# Fitting a nanobody to a ketosteroid isomerase-like protein

The surface covered by this nanobody spans a helix and the neighboring strands and loops of a ketosteroid isomerase-like protein from Pseudomonadota. It mixes hydrophobic side chains with charged ones, including several arginines.

Target sequence: MTAVTEALVMEIEAAFNSRDVERILSYFAEDGVFFTARGPTKTGIELKGKAAIGVFLRDRFSYIPDMYWNPQYRFVAGDRGVSYWTVTGTNQRTGATLDLHGCDIFHFRDGKIVLKDTFWKTIEP

Starting nanobody: QLQLVESGGGLVQAGGSMRLSCAASRNIDSDDVGWHRQAPGKQRELVAKIYTIFPYYADSVKGRFTISRDNTKNTVYLQMNSLKVEDTAVYYCAAEDYFSPDEYWGQGTQVTVSS

Predicted starting complex, target first:
Amino acid sequence: MTAVTEALVMEIEAAFNSRDVERILSYFAEDGVFFTARGPTKTGIELKGKAAIGVFLRDRFSYIPDMYWNPQYRFVAGDRGVSYWTVTGTNQRTGATLDLHGCDIFHFRDGKIVLKDTFWKTIEP
Amino acid sequence: QLQLVESGGGLVQAGGSMRLSCAASRNIDSDDVGWHRQAPGKQRELVAKIYTIFPYYADSVKGRFTISRDNTKNTVYLQMNSLKVEDTAVYYCAAEDYFSPDEYWGQGTQVTVSS
């Protein structure tokens, strides 16, 4: 079991930037949950368990294969971690571009993610 | 640019079924696409929406309505079963690119459920 450190958060950031879904999932607990940035409730879409998270990530990377998080900073406090970044990419099906600030709040148990809560800056017209 | 055209609305008896269609002018399988409705004197409310591949339903329609997508036809459907008088509304198709501030709306189609 890995202690919660900034290095662990950096490993998670690198895993996401690899877009290797199995590598990403290896950082989650079996019962891990991912609250997406957008969805029908105040917690977005609640992706419960590795299977649901995997389906979501594979779909996302299928239309934004160049998705990239550029980390700005990170910090940890106890079993919590924060990653603050800009995210870029191009939706290959629509041509829309992604370029916004966001952050993840992580809750850990025994060095594994039990919650990834994602926030994106809202761009208004 | 994205144009959305609803069809399939009309008059139906309570307990009946109806299927709405929303045809898009381009591929929409990476968009969040859904149905909203507005009854007279009420605010527009979300009825059902596909967040890419994850469907969501309002509590008032869960178990009765089904949203689905045919990406070969760039079309999203709302199958409405066990219709109630309170389902009477103008139904709007709406789509948004997950990463864009722009929302696209159809013109709406009237659904009238008679007792």
């Amino acid at each position: 079991m890995t202690a919660v450190t900034e290095a662990l958060v950096m490993e998670i950031e690198a895993a996401f930037n690899s877009r290797d879904v199995e590598r990403i999932l290896s950082y989650f607990a079996e019962d891990g949950v991912f609250f997406t940035a957008r969805g029908p409730t105040k917690t977005g879409i609640e992706l419960k368990g590795k299977a649901a998270i995997g389906v979501f990530l594979r779909d996302r990377f299928s239309y934004i294969p160049d998705m990239y998080w550029n980390p700005q900073y990170r910090f940890v406090a106890g079993d919590r971690g924060v990653s603050y970044w800009t995210v870029t990419g191009t939706n290959q099906r629509t041509g829309a571009t992604l370029d916004l600030h966001g952050c993840d709040i992580f809750h850990f148990r025994d060095g594994k993610i039990v919650l990834k809560d994602t926030f994106w800056k809202t761009i208004e017209p | 640019q994205l144009q959305l055209v609803e069809s399939g609305g009309g008059l139906v008896q309570a307990g009946g079924s109806m299927r709405l269609s929303c045809a898009a002018s381009r591929n929409i399988d990476s968009d969040d696409v859904g149905w909203h409705r507005q009854a007279p004197g009420k605010q527009r409310e979300l009825v059902a929406k596909i967040y890419t591949i994850f469907p969501y339903y309002a509590d008032s329609v869960k178990g009765r309505f089904t949203i689905s997508r045919d990406n070969t036809k760039n079309t999203v459907y709302l199958q409405m079963n066990s219709l109630k008088v309170e389902d009477t509304a103008v139904y709007y198709c709406a789509a948004e690119d997950y990463f864009s501030p722009d929302e696209y709306w159809g013109q709406g189609t009237q659904v009238t459920v008679s007792s």

Residues are numbered sequentially along each chain, without an antibody numbering scheme. Every structure and binding effect here is computed rather than measured. Each candidate is built from, and compared with, the best design so far, called the incumbent.

## F54->L

In the binder's CDR2 loop, F54 rests against the target's L47, V55 and F56. Can leucine, smaller but still hydrophobic, do the same job?

The result is a large predicted loss, and F54 stays. The candidate cannot be placed reliably on the target, but this patch plausibly needs the breadth of an aromatic ring.

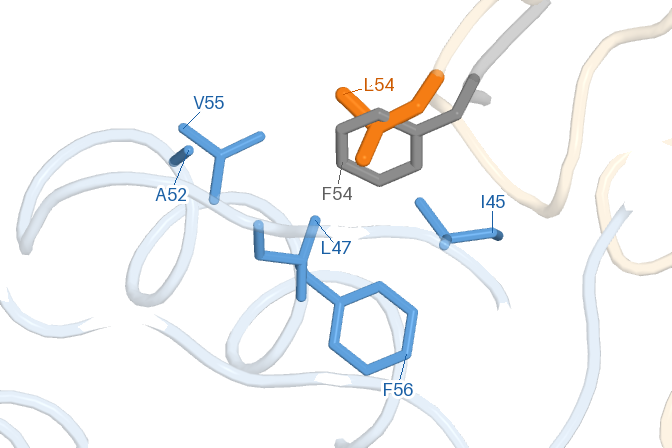
F54->L, with the old side chain in gray, the new one in orange, and target residues including L47, V55 and F56 in blue. Each close-up shows one of several predicted models, with close polar atoms joined by dashes; the text follows the consensus of the predictions, so the two can differ.

## D97->P

D97, in the binder's CDR3, hydrogen-bonds through its backbone to target R38. What happens when proline takes its place?

Predicted binding is reduced, and the substitution is dropped. No dependable pose emerges, though proline's constrained backbone may distort the loop.

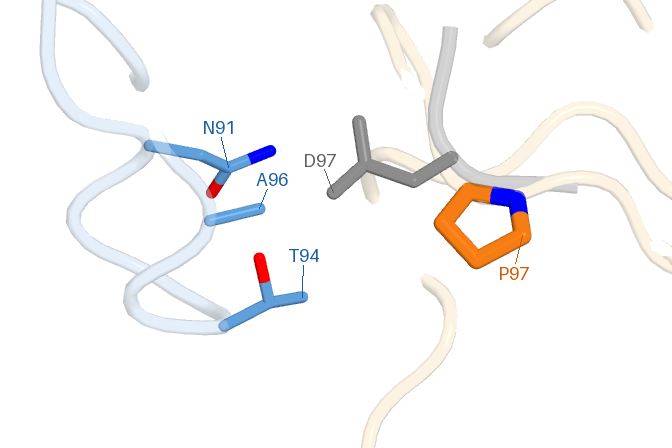
D97->P beside target N91, T94 and A96.

## T52->P and F54->T

Binder T52 hydrogen-bonds to target D59 and touches Y63, while binder F54 covers the hydrophobic patch. How does CDR2 fare with proline and threonine at these positions?

This candidate is predicted to bind far worse and is discarded. Its placement is uncertain, and losing either the hydroxyl at 52 or the ring at 54 could be responsible.

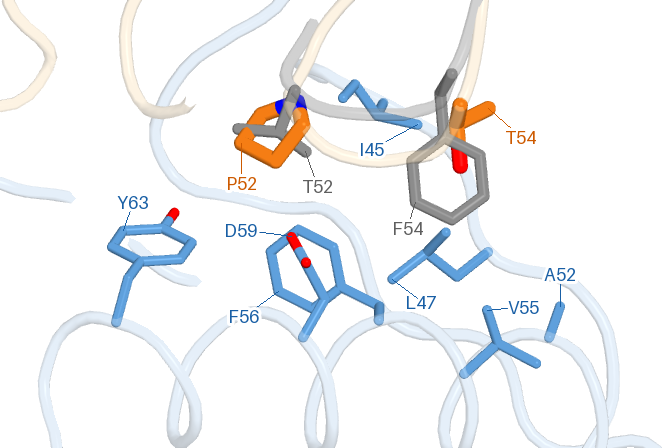
T52->P and F54->T near target L47, F56, D59 and Y63.

## Y51->N and I53->R

Also in CDR2, Y51 lies against target G39, P40 and I45, and binder I53 touches target D59. Does a small amide at 51 suit this surface, together with a positive charge at 53?

Predicted binding is greatly reduced, so neither is kept. With no trustworthy pose, a salt bridge to D59 cannot be judged, and the lost tyrosine packing is only one possible cause.

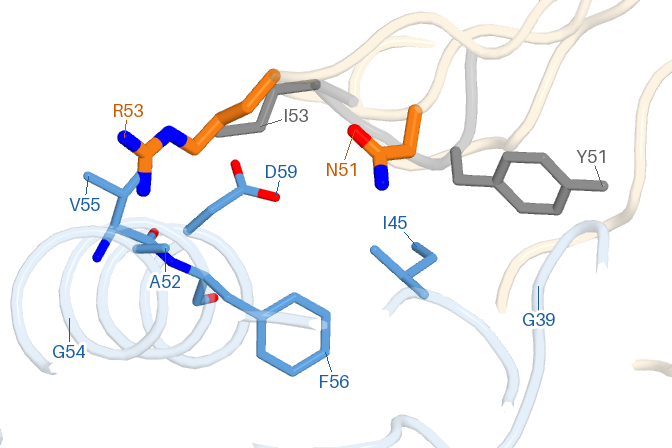
Y51->N and I53->R, laid onto the earlier design's pose, with target G39, I45, F56 and D59.

## S30->A

In CDR1, S30 touches target Y63 and hydrogen-bonds to target N91. Does removing its hydroxyl matter?

Alanine brings a predicted loss, and serine remains. The modelled complex is unreliable, but the missing bond to N91 is a reasonable explanation.

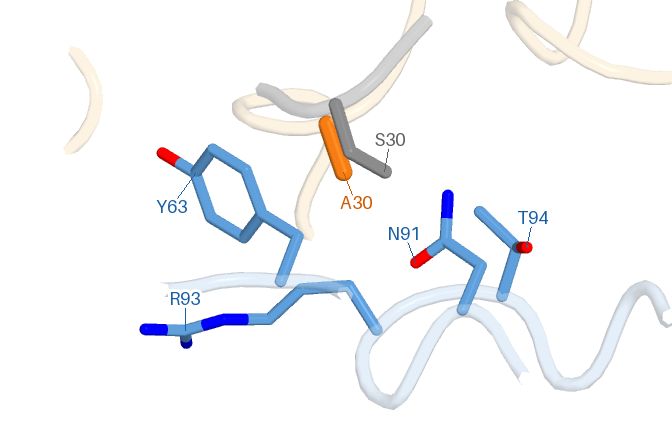
S30->A among target Y63, N91, R93 and T94.

## Y98->E

CDR3 residue Y98 makes backbone-mediated hydrogen bonds with target R38 and nestles among R38, R60 and W120. What comes of trading its ring for an acid?

Predicted binding is improved, and this candidate becomes the incumbent. E98 still touches R38, forms a salt bridge with R60 and hydrogen-bonds to target Y63. A negative charge probably suits these arginines well enough to offset lost contacts, including binder D97's bond to R38 and binder F99's contact with Y63.

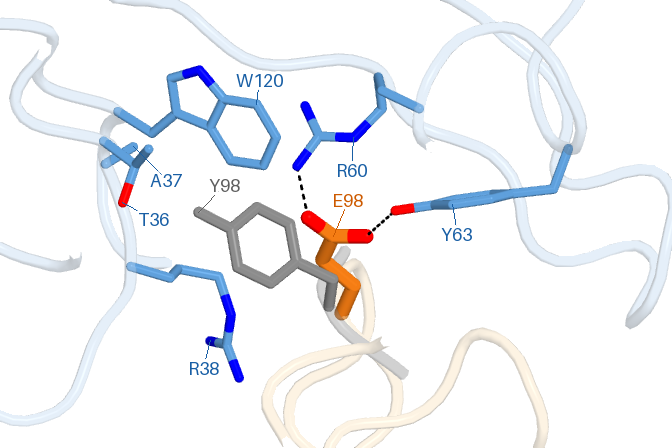
Y98->E with target R38, R60, Y63 and W120.

## F54->W and Y56->R

Binder F54 now contacts target I45, L47 and F56, and its CDR2 neighbor Y56 leans on target P40. How do a larger ring at 54 and arginine at 56 compare?

The pair gives a large predicted loss and is set aside. No convincing pose is found. Tryptophan may be too bulky, or arginine may replace the tyrosine's packing poorly.

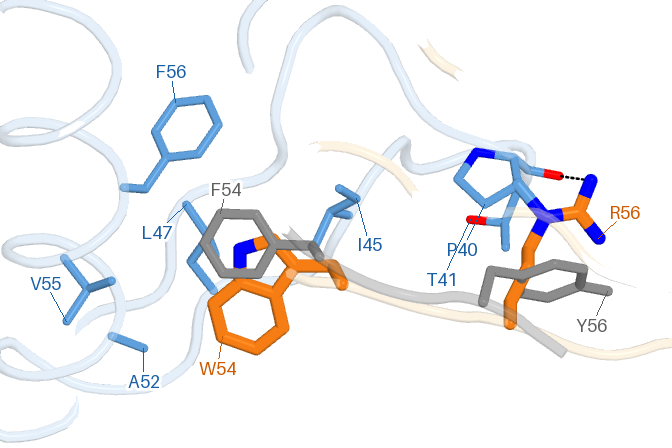
F54->W and Y56->R near target P40, I45, L47 and F56.

## T52->S

The incumbent's T52 hydrogen-bonds to target D59. What changes with serine, which keeps the hydroxyl but lacks the methyl group?

Predicted binding is essentially unchanged, so T52 stays. Serine makes the same bond, which probably explains the tie, while binder I53 and F54 shift their contacts toward target V55.

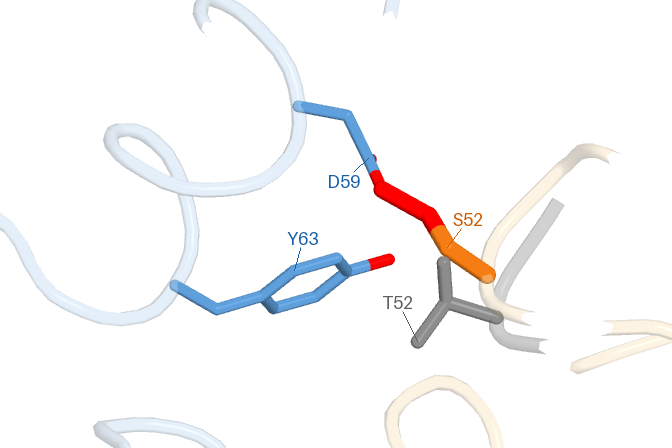
T52->S beside target D59 and Y63.

## D32->F and P101->R

D32 in CDR1 forms a salt bridge with target R38, and P101 in CDR3 touches target I123, E124 and P125. What follows if the acid becomes phenylalanine and the proline becomes arginine?

There is a predicted gain, and both substitutions are carried forward. F32 lies against R38, while R101 touches R38 and P125, despite bringing two positive charges close together. An aromatic ring can pair well with arginine, which may make up for the salt bridge, but neither substitution can be credited alone.

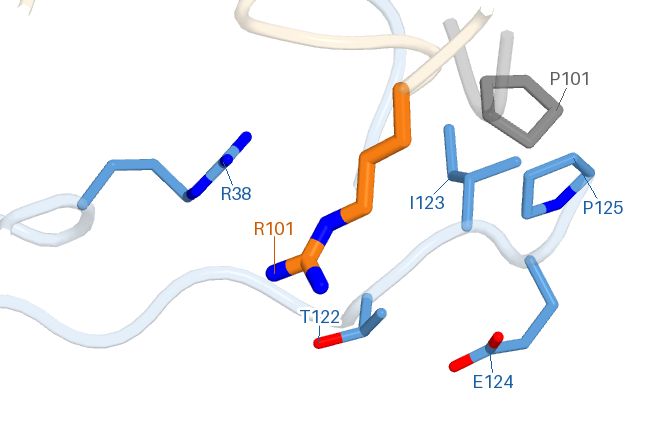
P101->R with target R38 and T122 through P125.

## T52->S alongside F32 and R101

In this incumbent, T52 only grazes target D59 and Y63. Does serine behave as it did before?

This time the candidate is predicted to bind better, and it becomes the incumbent. S52 hydrogen-bonds to D59. Binder F32 also reaches target G39 and I45, while binder Y51 leaves target G39 and P40 for F56. The smaller residue may let the interface settle differently, so a substitution's value can depend on its surroundings.

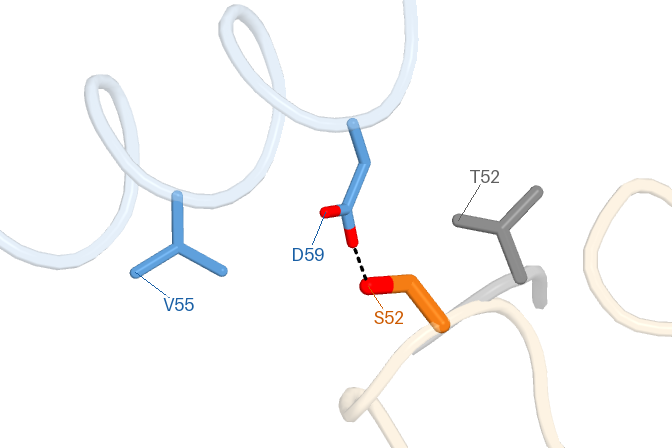
T52->S near target V55 and D59, with the old binder laid onto the new pose.

## S52->F

Binder S52 offers its hydroxyl to target D59. Could a large hydrophobic ring serve here instead?

Predicted binding falls sharply, and serine is retained. F52 touches target V55 and D59 without the hydrogen bond. Binder F54 loses target A52 and V55, and binder D29 loses its salt bridge to target R93, suggesting that the bulk disturbs the wider interface.

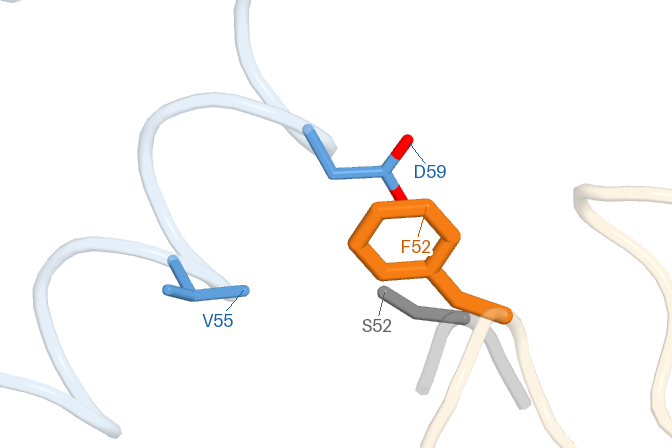
S52->F against target V55 and D59.

## S52->R

Binder S52's partner, target D59, is negatively charged. How does arginine compare with serine beside it?

It is predicted to bind worse and is not adopted. R52 does form a salt bridge with D59, but it also approaches the target's positive R93, and binder F32 loses target G39 and I45. Repulsion and added size probably outweigh the new charge pair.

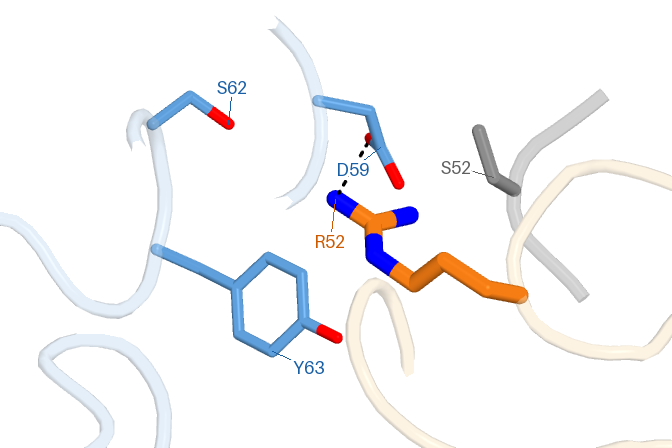
S52->R near target D59, S62 and Y63, with the old binder laid onto the new pose.

## Y51->F and R101->L

Binder Y51 touches target I45 and F56 and hydrogen-bonds to Y63, while binder R101 lies against target R38 and T122. What is the effect of removing the hydroxyl from one and the charge from the other?

Predicted binding stays about level, and the incumbent holds. F51 keeps the ring contacts and L101 still touches R38, although the salt bridge from binder D29 to target R93 disappears. Hydroxyl and charge may both be dispensable, or their effects may cancel.

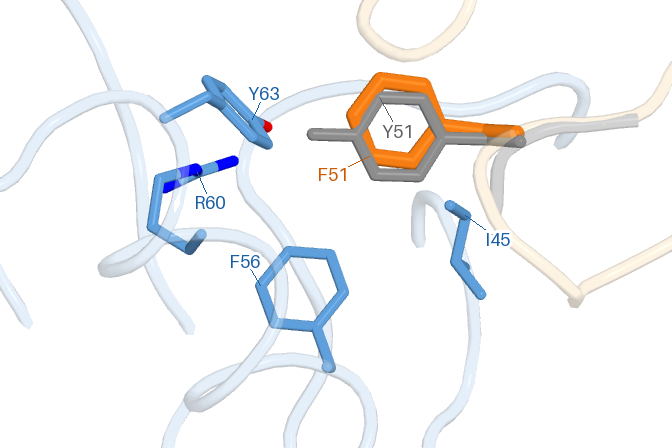
Y51->F among target I45, F56, R60 and Y63.

## Y51->N and I53->W

Binder Y51 covers target I45 and F56, and binder I53 touches target V55. Can the aromatic bulk move from 51 to 53?

A large predicted loss rules this candidate out. W53 reaches I45, V55 and F56, but N51 hardly meets I45, and binder D29, F32 and F54 all lose contacts. Both candidates containing N51 fare badly, which suggests a need for the ring without isolating it.

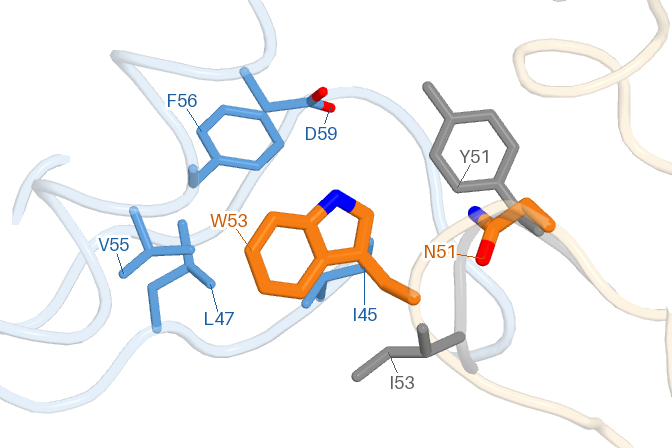
Y51->N and I53->W near target I45, V55 and F56, with the old binder laid onto the new pose.

## S52->Y and D97->I

Binder S52 bonds to target D59, whereas binder D97 only brushes target T94 and A96. How do tyrosine and isoleucine fare in their places?

The candidate is predicted to bind much worse and is dropped. It has no reliable pose. Crowding at 52 would fit the phenylalanine result, though I97 may contribute.

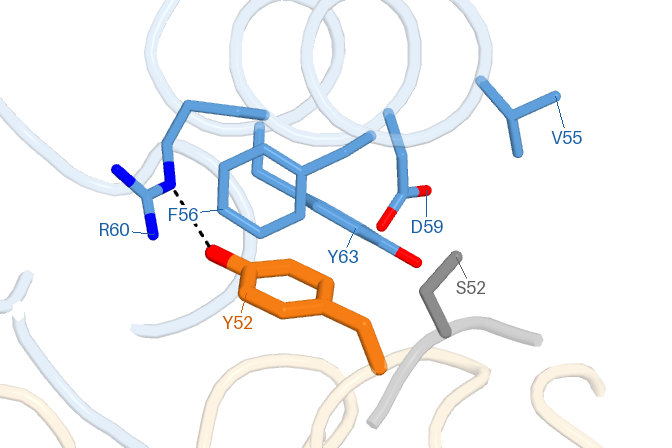
S52->Y with target V55, F56, D59, R60 and Y63.

## R101->D

Binder R101 touches target T122 and sits against the like-charged R38. Does reversing its charge make a difference?

Predicted binding is practically unchanged, so R101 stays. D101 makes only glancing contact with R38 and the target's C-terminal tail. Charge at this position seems to matter little, or lost packing offsets the relief from repulsion.

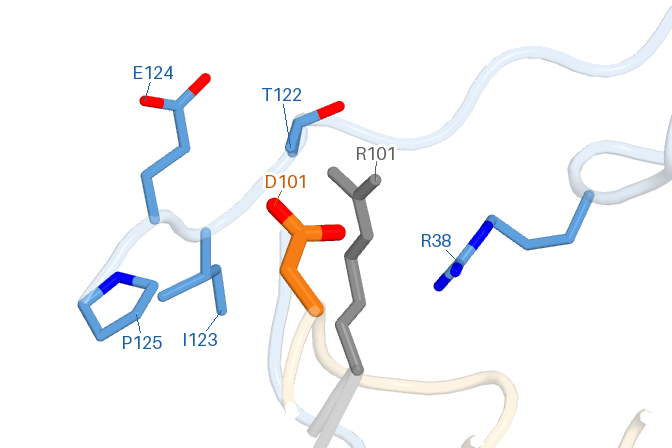
R101->D beside target R38 and T122 through P125.

## F32->D and E98->Y

Binder F32 covers target R38, G39 and I45. Binder E98 touches target R38 and W120 and pairs with R60. What if both return to their starting identities, now that S52 and R101 are present?

Predicted binding is greatly reduced, and the incumbent stands. Y98 recovers its hydrogen bonds with R38 and bonds to R60 but cannot form the salt bridge, while D32 has no lasting target contact. F32 and E98 appear to matter as a pair, though their shares remain unresolved.

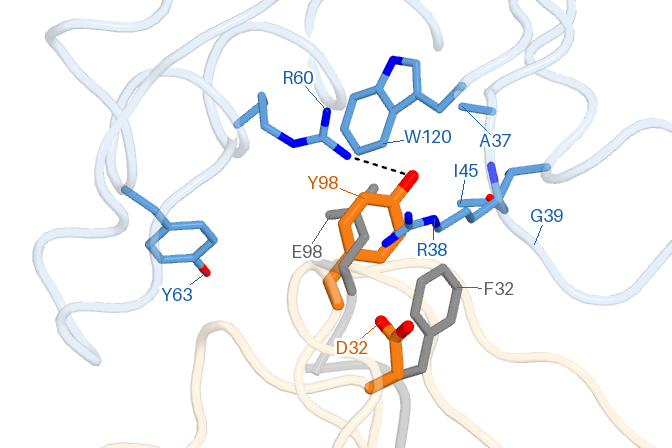
F32->D and E98->Y with target R38, G39, I45, R60 and W120.

## R26->S and D97->Y

R26 in CDR1 skims target T94, and D97 in CDR3 skims target T94 and A96. What happens when these lightly engaged residues become serine and tyrosine?

The predicted loss is large, and neither is kept. S26 makes no steady contact, Y97 bonds through its backbone to target R38, and binder E98 and F54 lose their contacts with target R38 and A52, respectively. These shifts do not readily explain so large an effect.

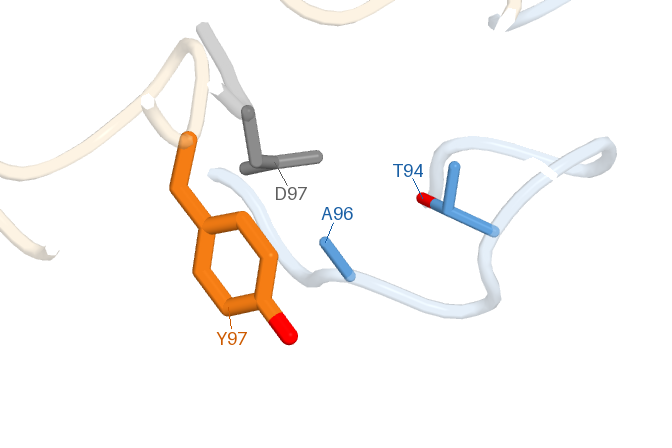
D97->Y near target T94 and A96.

## S30->I

Binder S30 still touches target Y63 and hydrogen-bonds to N91. Would a larger hydrophobic side chain suit this spot?

Isoleucine is predicted to bind worse, so serine stays. I30 keeps the Y63 contact but loses the bond to N91. As with alanine, the missing hydroxyl is the likely cause.

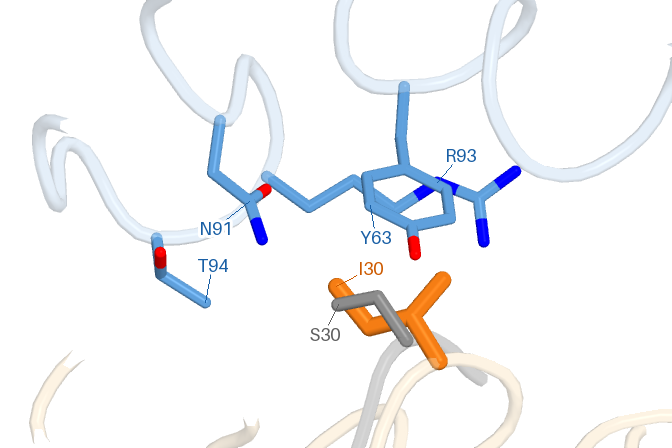
S30->I among target Y63, N91, R93 and T94.

## The final design and what the target favors

The best design carries D32->F, T52->S, Y98->E and P101->R. It is predicted to bind far better than the starting nanobody, and its interface is modelled with confidence.

Final nanobody: QLQLVESGGGLVQAGGSMRLSCAASRNIDSDFVGWHRQAPGKQRELVAKIYSIFPYYADSVKGRFTISRDNTKNTVYLQMNSLKVEDTAVYYCAAEDEFSRDEYWGQGTQVTVSS

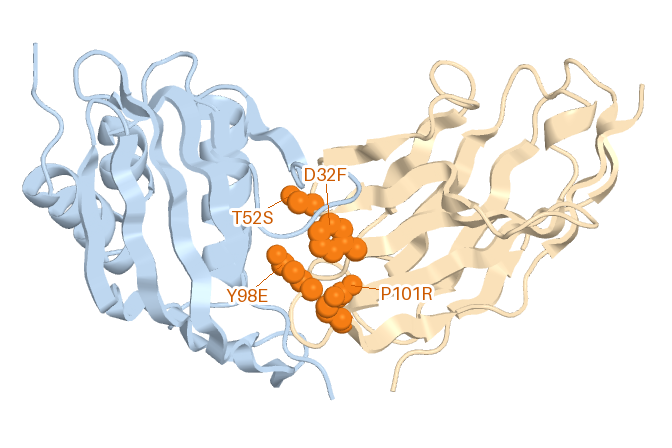
The whole final complex, with the target in pale blue, the binder in pale orange and the side chains that differ from the start as orange spheres.

The predictions favor aromatic packing on the target's hydrophobic patch. Binder F54 spans target I45, L47, A52, V55 and F56, and a ring at binder position 51, tyrosine or apparently phenylalanine, covers I45 and F56. Binder F32 extends this packing to target R38 and G39, although it is never tested alone.

Around that core, they favor well-placed polar groups on the binder: glutamate at 98 for target R60, serine at 52 for target D59, and serine at 30 for target N91. In the model, binder F99 also lies against target I64, L98 and W120, and binder D29 pairs with target R93, but neither is varied. Binder position 101 appears to tolerate either charge.

The predictions argue against shrinking binder F54, removing the hydroxyl at 30, placing proline at 97, or adding bulk at 52, even when that bulk brings a salt bridge. Paired substitutions also suggest caution about losing the rings at 51 and 56 or otherwise replacing D97, however little it seems to touch.